Q: The target is UPF0102 protein DBX44_08940: MNERGRQGEDCAARFLERKGYRILARNYRTRFGEIDLIAQQGEFLAFVEVKTRTENGWGRPAEAVSAAKQRRILLAAQEYLQLVACEWQPRFDVVEIITARGVPFLPRQIHHLEDAFCLPQGW

The starting minibinder is: NDDDDDDDDEIIIITILLQLHLQMAAITAKRLERTRDEESRRRARRRLRTSIDAASSLFELLQQ

A model of the two together, with the target as the first chain:
Amino acid sequence: MNERGRQGEDCAARFLERKGYRILARNYRTRFGEIDLIAQQGEFLAFVEVKTRTENGWGRPAEAVSAAKQRRILLAAQEYLQLVACEWQPRFDVVEIITARGVPFLPRQIHHLEDAFCLPQGW
Amino acid sequence: NDDDDDDDDEIIIITILLQLHLQMAAITAKRLERTRDEESRRRARRRLRTSIDAASSLFELLQQ
């Protein structure tokens, strides 16, 4: 993971903590996939993909998480759920961080997209 | 054969995803038993249907 990816993940984790989430895991990896953040609040267990993009001045719609990436997240989440018996409702989220151009890393906007996906397209 | 290994991995992956959606459906169904707020119940019913539909689609892939 490059430096901007690490900075985005740290930014997303702190953002979720300020919203009241507890971070249960970071960079959770399995044989078949990976999850950037696993976080819990109230009745929900959120499996979170973090996306960082630079503001373009004109704004672009956020690029969707690819079907291949969604698959990797779902596969890793299944393994996590086998290891951690819980009654929390699983949810698949995206945290999008929009940064200023250049350096240093300066978040301008953070969007938390709850329930962003459930089944990878193309199956 | 190496090509057979790729097919086995795909079957394993589909099976894992089927198991995930069945587990999610079970969790949602159990929470519906305890949920009284009507808006929360509507959201849970939609989530349950989504999980069941996903499981059905994955099961059909295993039958081919």

A: All structures and binding changes here are computed, not measured.

Q: The starting design is the first template. In its first helix, Leu17 touches target Leu74, Leu75 and Trp123, and Leu20 touches target Leu74 and Gln78. True or false: L17F/L20P strengthens predicted binding.

A: False; predicted binding gets far weaker, and the mutant has no reliable placement on the target. Proline probably disrupts the helix, though the two replacements cannot be judged separately.

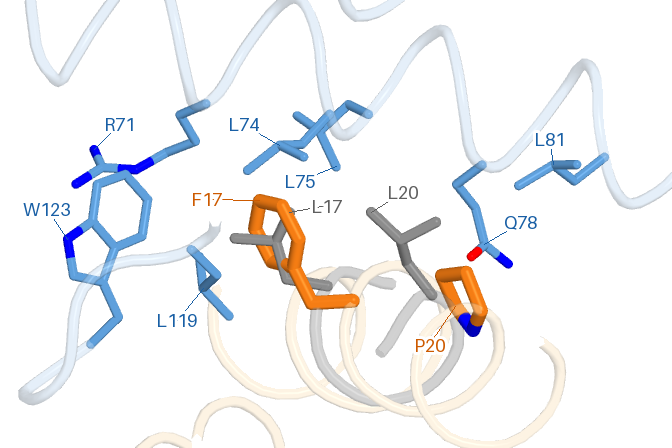
L17F/L20P near target Leu74, Leu75, Gln78 and Trp123, with old side chains gray, new ones orange and target residues blue. Dashes in these pictures mark polar contacts in a single prediction; a bond that most other predictions lack is treated as absent in the text.

Q: In the binder's second helix, Arg47 meets target Gln89 and forms a salt bridge with Asp115, while Leu58 grazes target Leu119 and Trp123. Is R47E/L58F predicted to bind more weakly than the template, or more strongly?

A: More weakly, the prediction says. Phe58 lies along target Pro120 through Trp123, but Glu47 hardly reaches Gln89, and binder Leu17 loses target Leu74 and Leu75. Reversing the charge near Asp115 is a plausible cause.

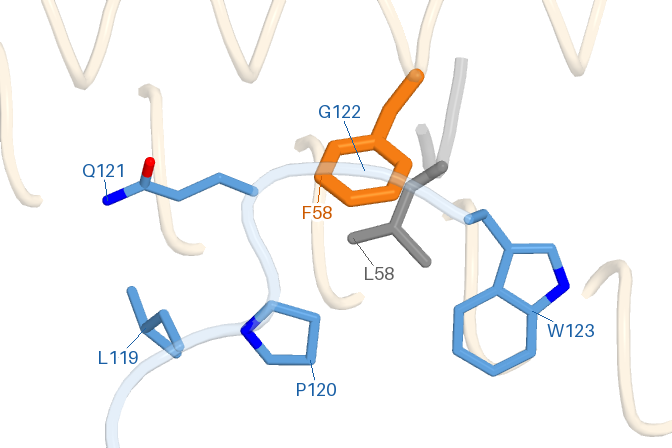
L58F beside target Leu119 through Trp123.

Q: R31L/L58M changes binder Leu58 and first-helix Arg31, which pairs with target Glu43, touches Gln89 and hydrogen-bonds to the Glu87 backbone. True or false: this would boost computed affinity.

A: False; predicted affinity stays level. Leu31 keeps only target Gln89, and Met58 rests on target Trp123. The arginine's polar contacts seem dispensable, unless methionine offsets their loss.

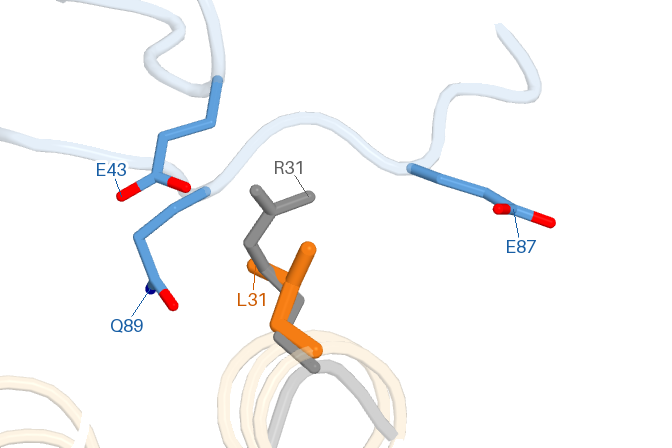
R31L with target Glu43, Glu87 and Gln89.

Q: Binder Ile13 and Ile16, in the first helix, both touch target Phe32 and Leu75, and reach Trp123 and Gln78 respectively. Rank I13T/I16H against the template: which is expected to bind more strongly?

A: Neither; they look equivalent in the prediction. Thr13 meets target Arg71, Leu75 and Trp123, while His16 keeps only Phe32. This end of the interface appears to tolerate some polarity.

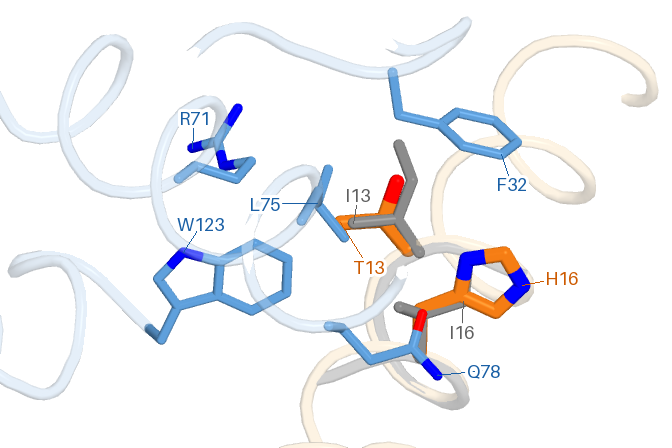
I13T/I16H with target Phe32, Arg71, Leu75, Gln78 and Trp123.

Q: Briefly: I13Y, replacing that same isoleucine against target Phe32, Leu75 and Trp123, and binding?

A: It is predicted to impair it. Tyr13 touches target Arg71, Leu74 and Trp123, the binder shifts, and its Ile12 and Ile16 leave target Phe32. The ring may be too bulky for a spot that accepts threonine.

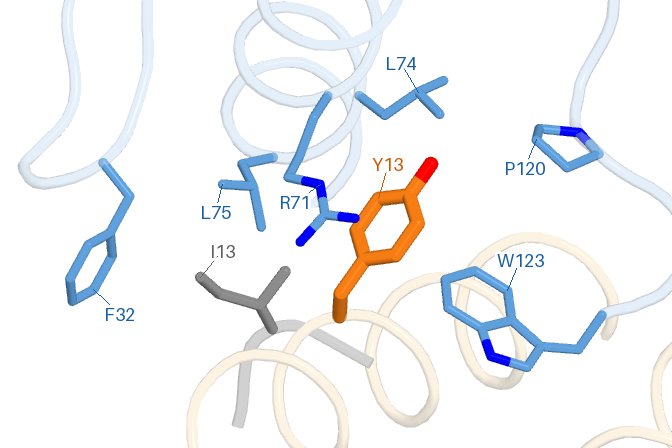
I13Y among target Phe32, Arg71, Leu74, Leu75 and Trp123.

Q: Binder Leu20 sits against target Leu74 and Gln78, and Arg31 against target Glu43, Glu87 and Gln89. True or false: L20S/R31H is predicted to strengthen binding.

A: False; modelled binding gets much weaker, with no trustworthy arrangement of the complex. Since position 31 tolerates leucine in an earlier mutant, suspicion falls on losing Leu20's hydrophobic bulk, although histidine may contribute.

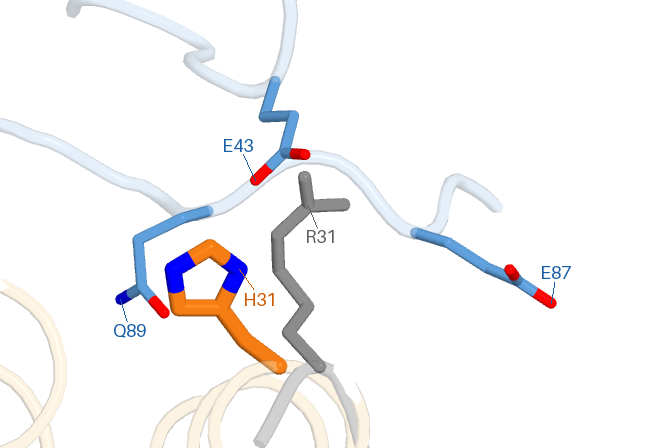
R31H near target Glu43, Glu87 and Gln89.

Q: L20N/R31Y replaces the same residues at those contacts. Would its modelled binding be weaker than the template's, or stronger?

A: Far weaker, the prediction says, and again the binder's position is uncertain. Polar asparagine is probably a poor partner for target Leu74, but the tyrosine could share the blame.

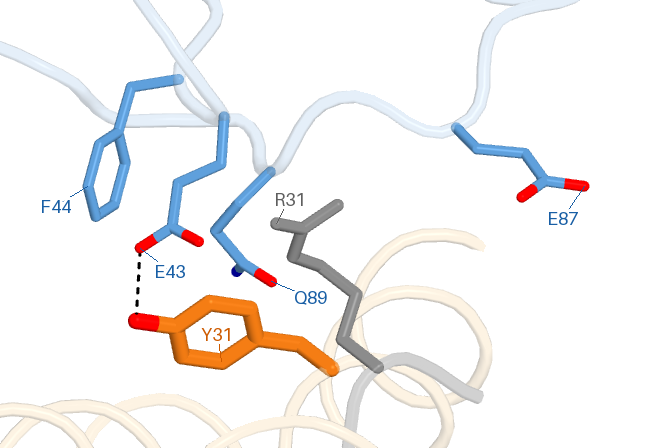
R31Y near target Glu43, Phe44, Glu87 and Gln89.

Q: Binder Leu17 nestles among target Leu74, Leu75 and Trp123. True or false: L17Y would boost predicted affinity.

A: False; computed affinity goes down. Tyr17 loses Leu75, and farther along the binder helix, Gln23, Met24 and Thr28 lose target Gln82, Phe92 and Gln89 respectively. The larger side chain may keep the helix from seating closely.

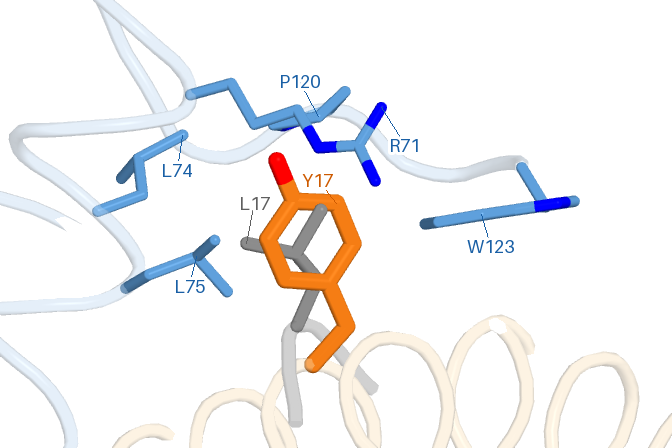
L17Y among target Leu74, Leu75 and Trp123.

Q: L20Y alone replaces the binder leucine lying on target Leu74 and Gln78. Which is modelled to bind more strongly, mutant or template?

A: The template, by a wide predicted margin. Tyr20 keeps both partners and adds target Leu81 and Leu119, yet binder Ile14, Met24 and Thr28 lose target Trp123, Phe92 and Gln89. Extra bulk here seems to gain local contacts at the expense of the overall fit.

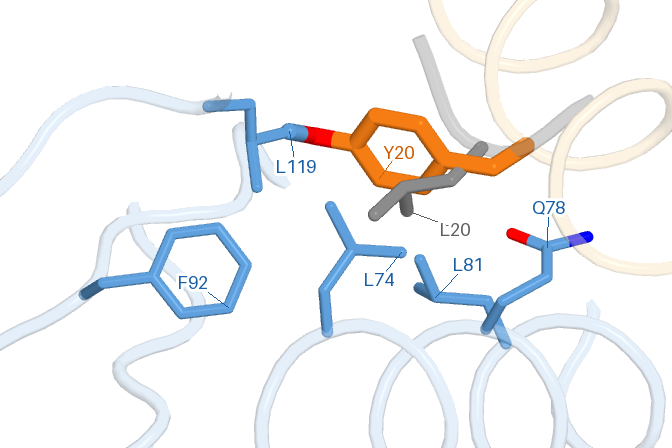
L20Y with target Leu74, Gln78, Leu81, Phe92 and Leu119.

Q: Binder Ile12, in the first helix, touches target Phe32, and Leu58 skims target Leu119 and Trp123. Briefly: I12N/L58H and binding?

A: No effect is predicted. Neither new residue holds a contact, and binder Ile14, Leu17 and Leu61 all lose target Trp123. The contacts do not explain why this costs so little.

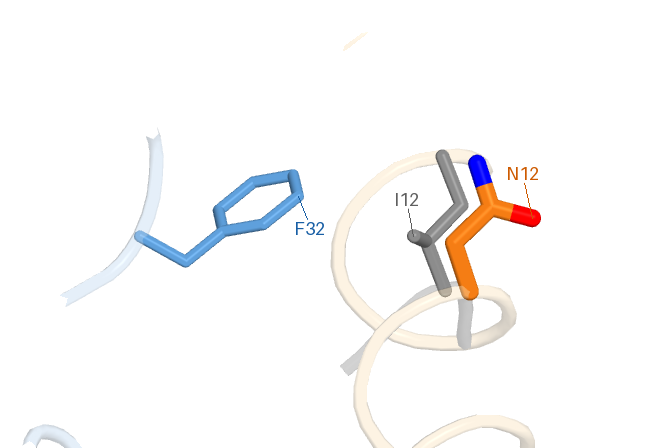
I12N beside target Phe32.

Q: Leu61, near the end of the binder's second helix, leans on target Trp123. True or false: L61M strengthens computed binding.

A: False; expected binding is essentially unchanged. Met61 meets the same tryptophan, so one flexible hydrophobic side chain apparently stands in for another.

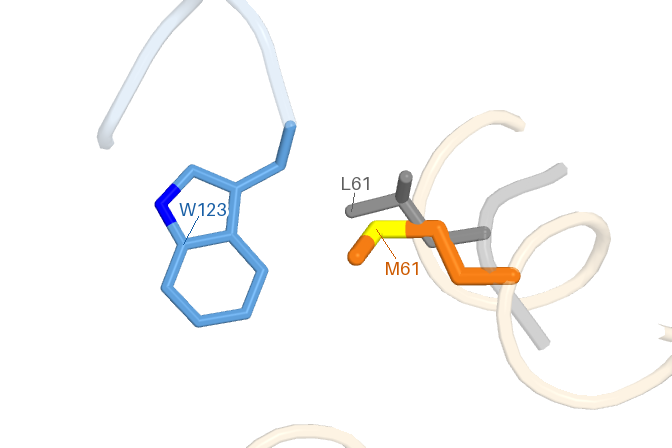
L61M beside target Trp123.

Q: Binder Glu33, in the first helix, has no lasting contact with the target. Is E33A expected to bind more weakly or more strongly?

A: Probably neither; the predictions are roughly equal. Ala33 also stays clear of the target, which is presumably why removing the charge matters little.

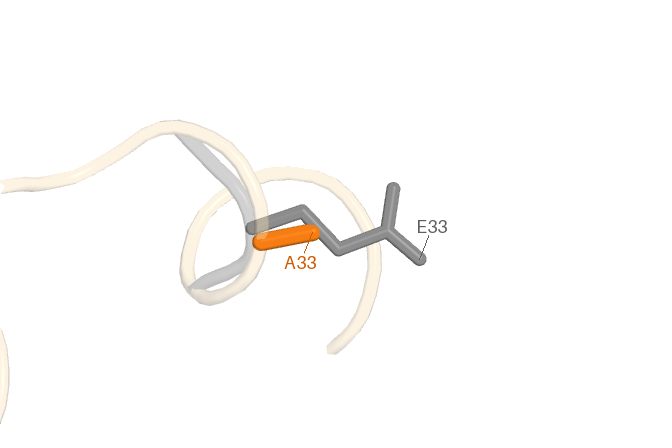
E33A, with no target residue close enough to show.

Q: Binder Ala54, within the second helix, touches target Leu119. True or false: A54P would boost modelled affinity.

A: False; predicted affinity drops sharply, and no dependable complex emerges. Proline lacks the backbone hydrogen that helical bonding needs and probably distorts this helix. The starting design is still the template.

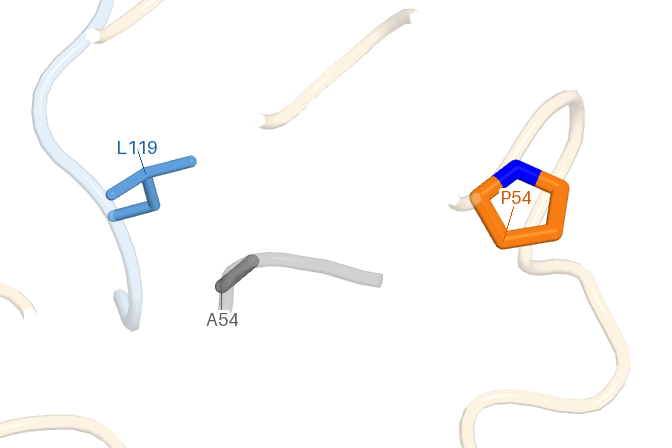
A54P laid onto the template's pose, beside target Leu119.

Q: Binder His21, in the first helix, touches target Cys118 and hydrogen-bonds to its backbone. Rank H21Y against the template: which is expected to bind more strongly?

A: The mutant appears stronger in the prediction and becomes the template. Tyr21 keeps both interactions and adds packing against target Leu119, while binder Gln19 gains contact and a hydrogen bond with target Gln78. Tyrosine likely suits this loop because it covers more hydrophobic surface while still offering a hydrogen bond.

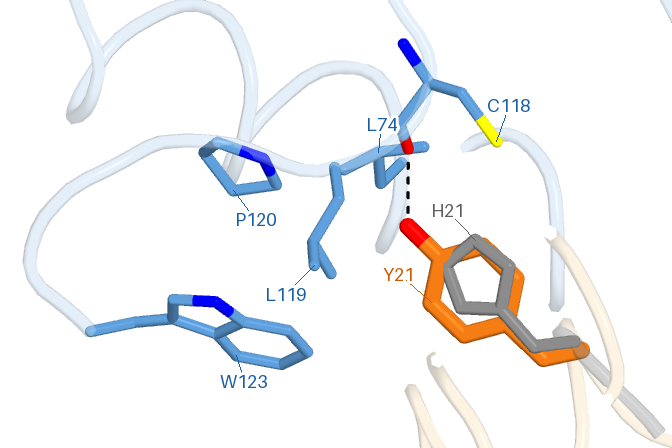
H21Y with target Leu74, Cys118, Leu119, Pro120 and Trp123.

Q: Binder Ile11, in the first helix, makes no consistent target contact. Briefly: I11T and binding?

A: No effect is expected. Thr11 is likewise unengaged, which may explain the tolerance. Elsewhere, binder Ile13 gains target Trp123 and Gln23 bonds to the target Leu81 backbone, without evident benefit.

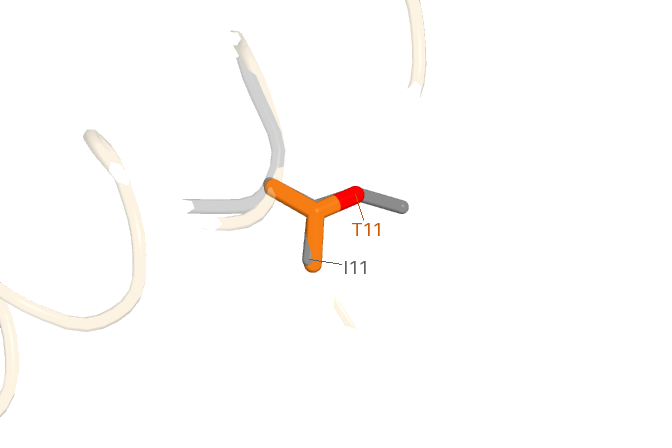
I11T, with no target residue in range.

Q: Neither Glu10 in the binder's first helix nor Ser51 in its second holds a steady target contact. True or false: E10R/S51Y strengthens modelled binding.

A: True, predicted binding improves, and both replacements join H21Y in the template. Tyr51 hydrogen-bonds to target Gln89, Arg10 remains unengaged, and binder Gln19 loses its packing on target Gln78. Tyrosine's longer reach is a plausible explanation, but the charge reversal at position 10 could also matter.

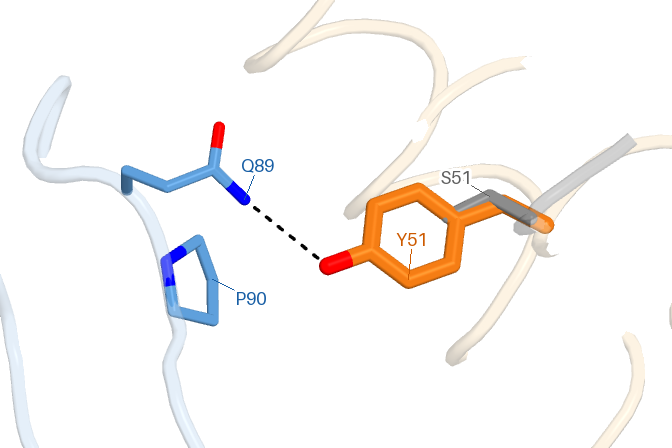
S51Y beside target Gln89 and Pro90.

Q: Binder Ile16 rests on target Phe32, Leu75 and Gln78. Would predicted binding be weaker for I16S than for this template, or stronger?

A: Probably neither; they are modelled as roughly equal. Ser16 only brushes Leu75 and Gln78, while binder Ile27 picks up target Glu87. As with the earlier histidine, the isoleucine's packing seems expendable.

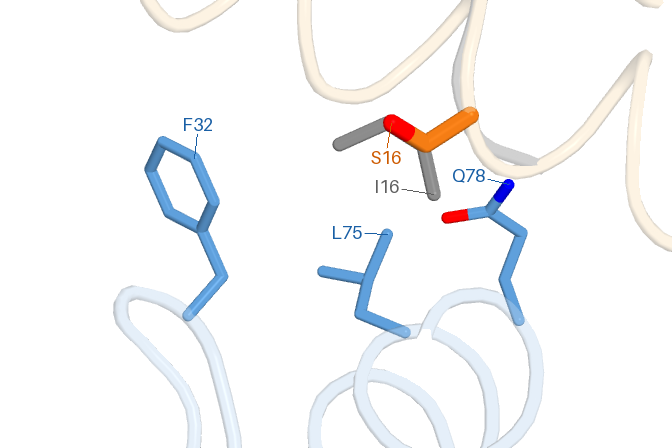
I16S with target Phe32, Leu75 and Gln78.

Q: Binder Lys30, in the first helix, has no regular partner on the target. True or false: K30R is expected to boost affinity.

A: False; computed affinity stays level. Arg30 keeps the positive charge and finds no partner either, so the interface probably sees little difference.

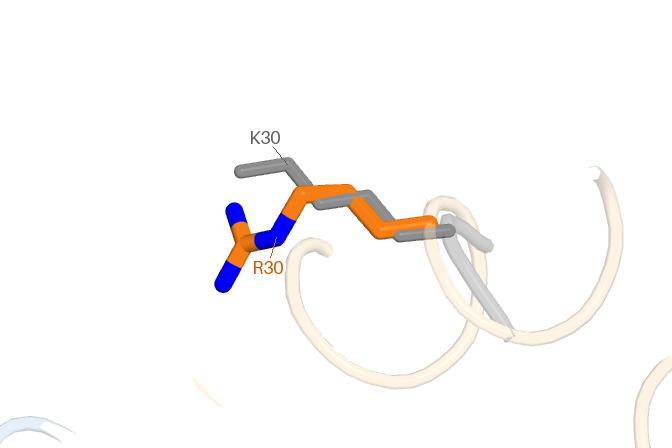
K30R, with no target residue near enough to draw.

Q: In the current template, binder Leu58 lies against target Trp123. Rank L58F alone against it: which is modelled to bind more strongly?

A: Neither; their predictions look equivalent, so the template stays. Phe58 meets target Pro120 and Trp123, and binder Ile13 and Ile14 gain that tryptophan as Leu61 loses it. This hints that R47E drives the decline in R47E/L58F, though the templates differ.

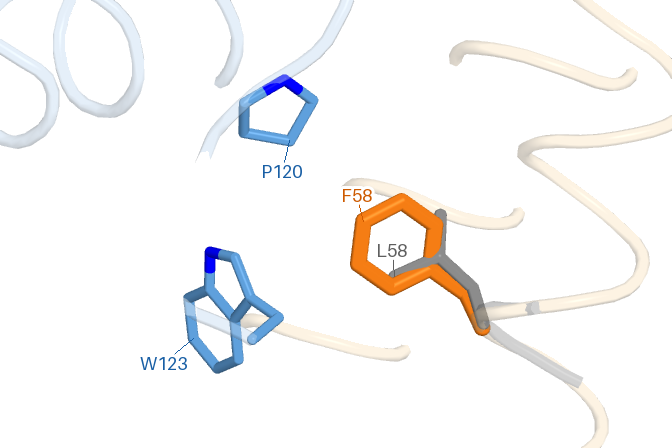
L58F beside target Pro120 and Trp123.

Q: Which design is best overall?

A: The one carrying E10R/H21Y/S51Y, predicted to bind far better than the start, with a confidently modelled interface: NDDDDDDDDRIIIITILLQLYLQMAAITAKRLERTRDEESRRRARRRLRTYIDAASSLFELLQQ

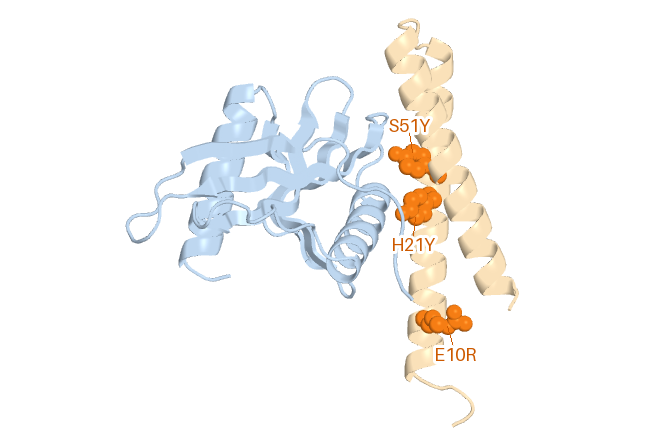
The final complex, with the target pale blue, the binder pale orange and the E10R/H21Y/S51Y side chains as orange spheres.

Q: What does this target want from a binder?

A: The predictions favor leucines at binder positions 17 and 20, against the target helix bearing Leu74, Leu75 and Gln78. Next to them they favor Tyr21, which bonds to the target Cys118 backbone and covers Leu119. Binder Met24, Ile27 and Thr28 extend the interface over the target strand from Gln89 to Phe92, though their importance is untested.

On the second helix, they favor keeping Arg47 opposite target Asp115 and placing Tyr51 within reach of target Gln89. Both rest on paired replacements, and Tyr51 comes together with Arg10. Binder positions 12, 16, 58 and 61 accept the substitutes described without a clear cost of their own, as do the unengaged positions 11, 30 and 33.

The predictions argue against proline in either helix, tyrosine at 13, 17 or 20, and probably small polar residues at 20 or a negative charge at 47. Added bulk seems useful only where it reaches a new partner without unseating the rest of the interface.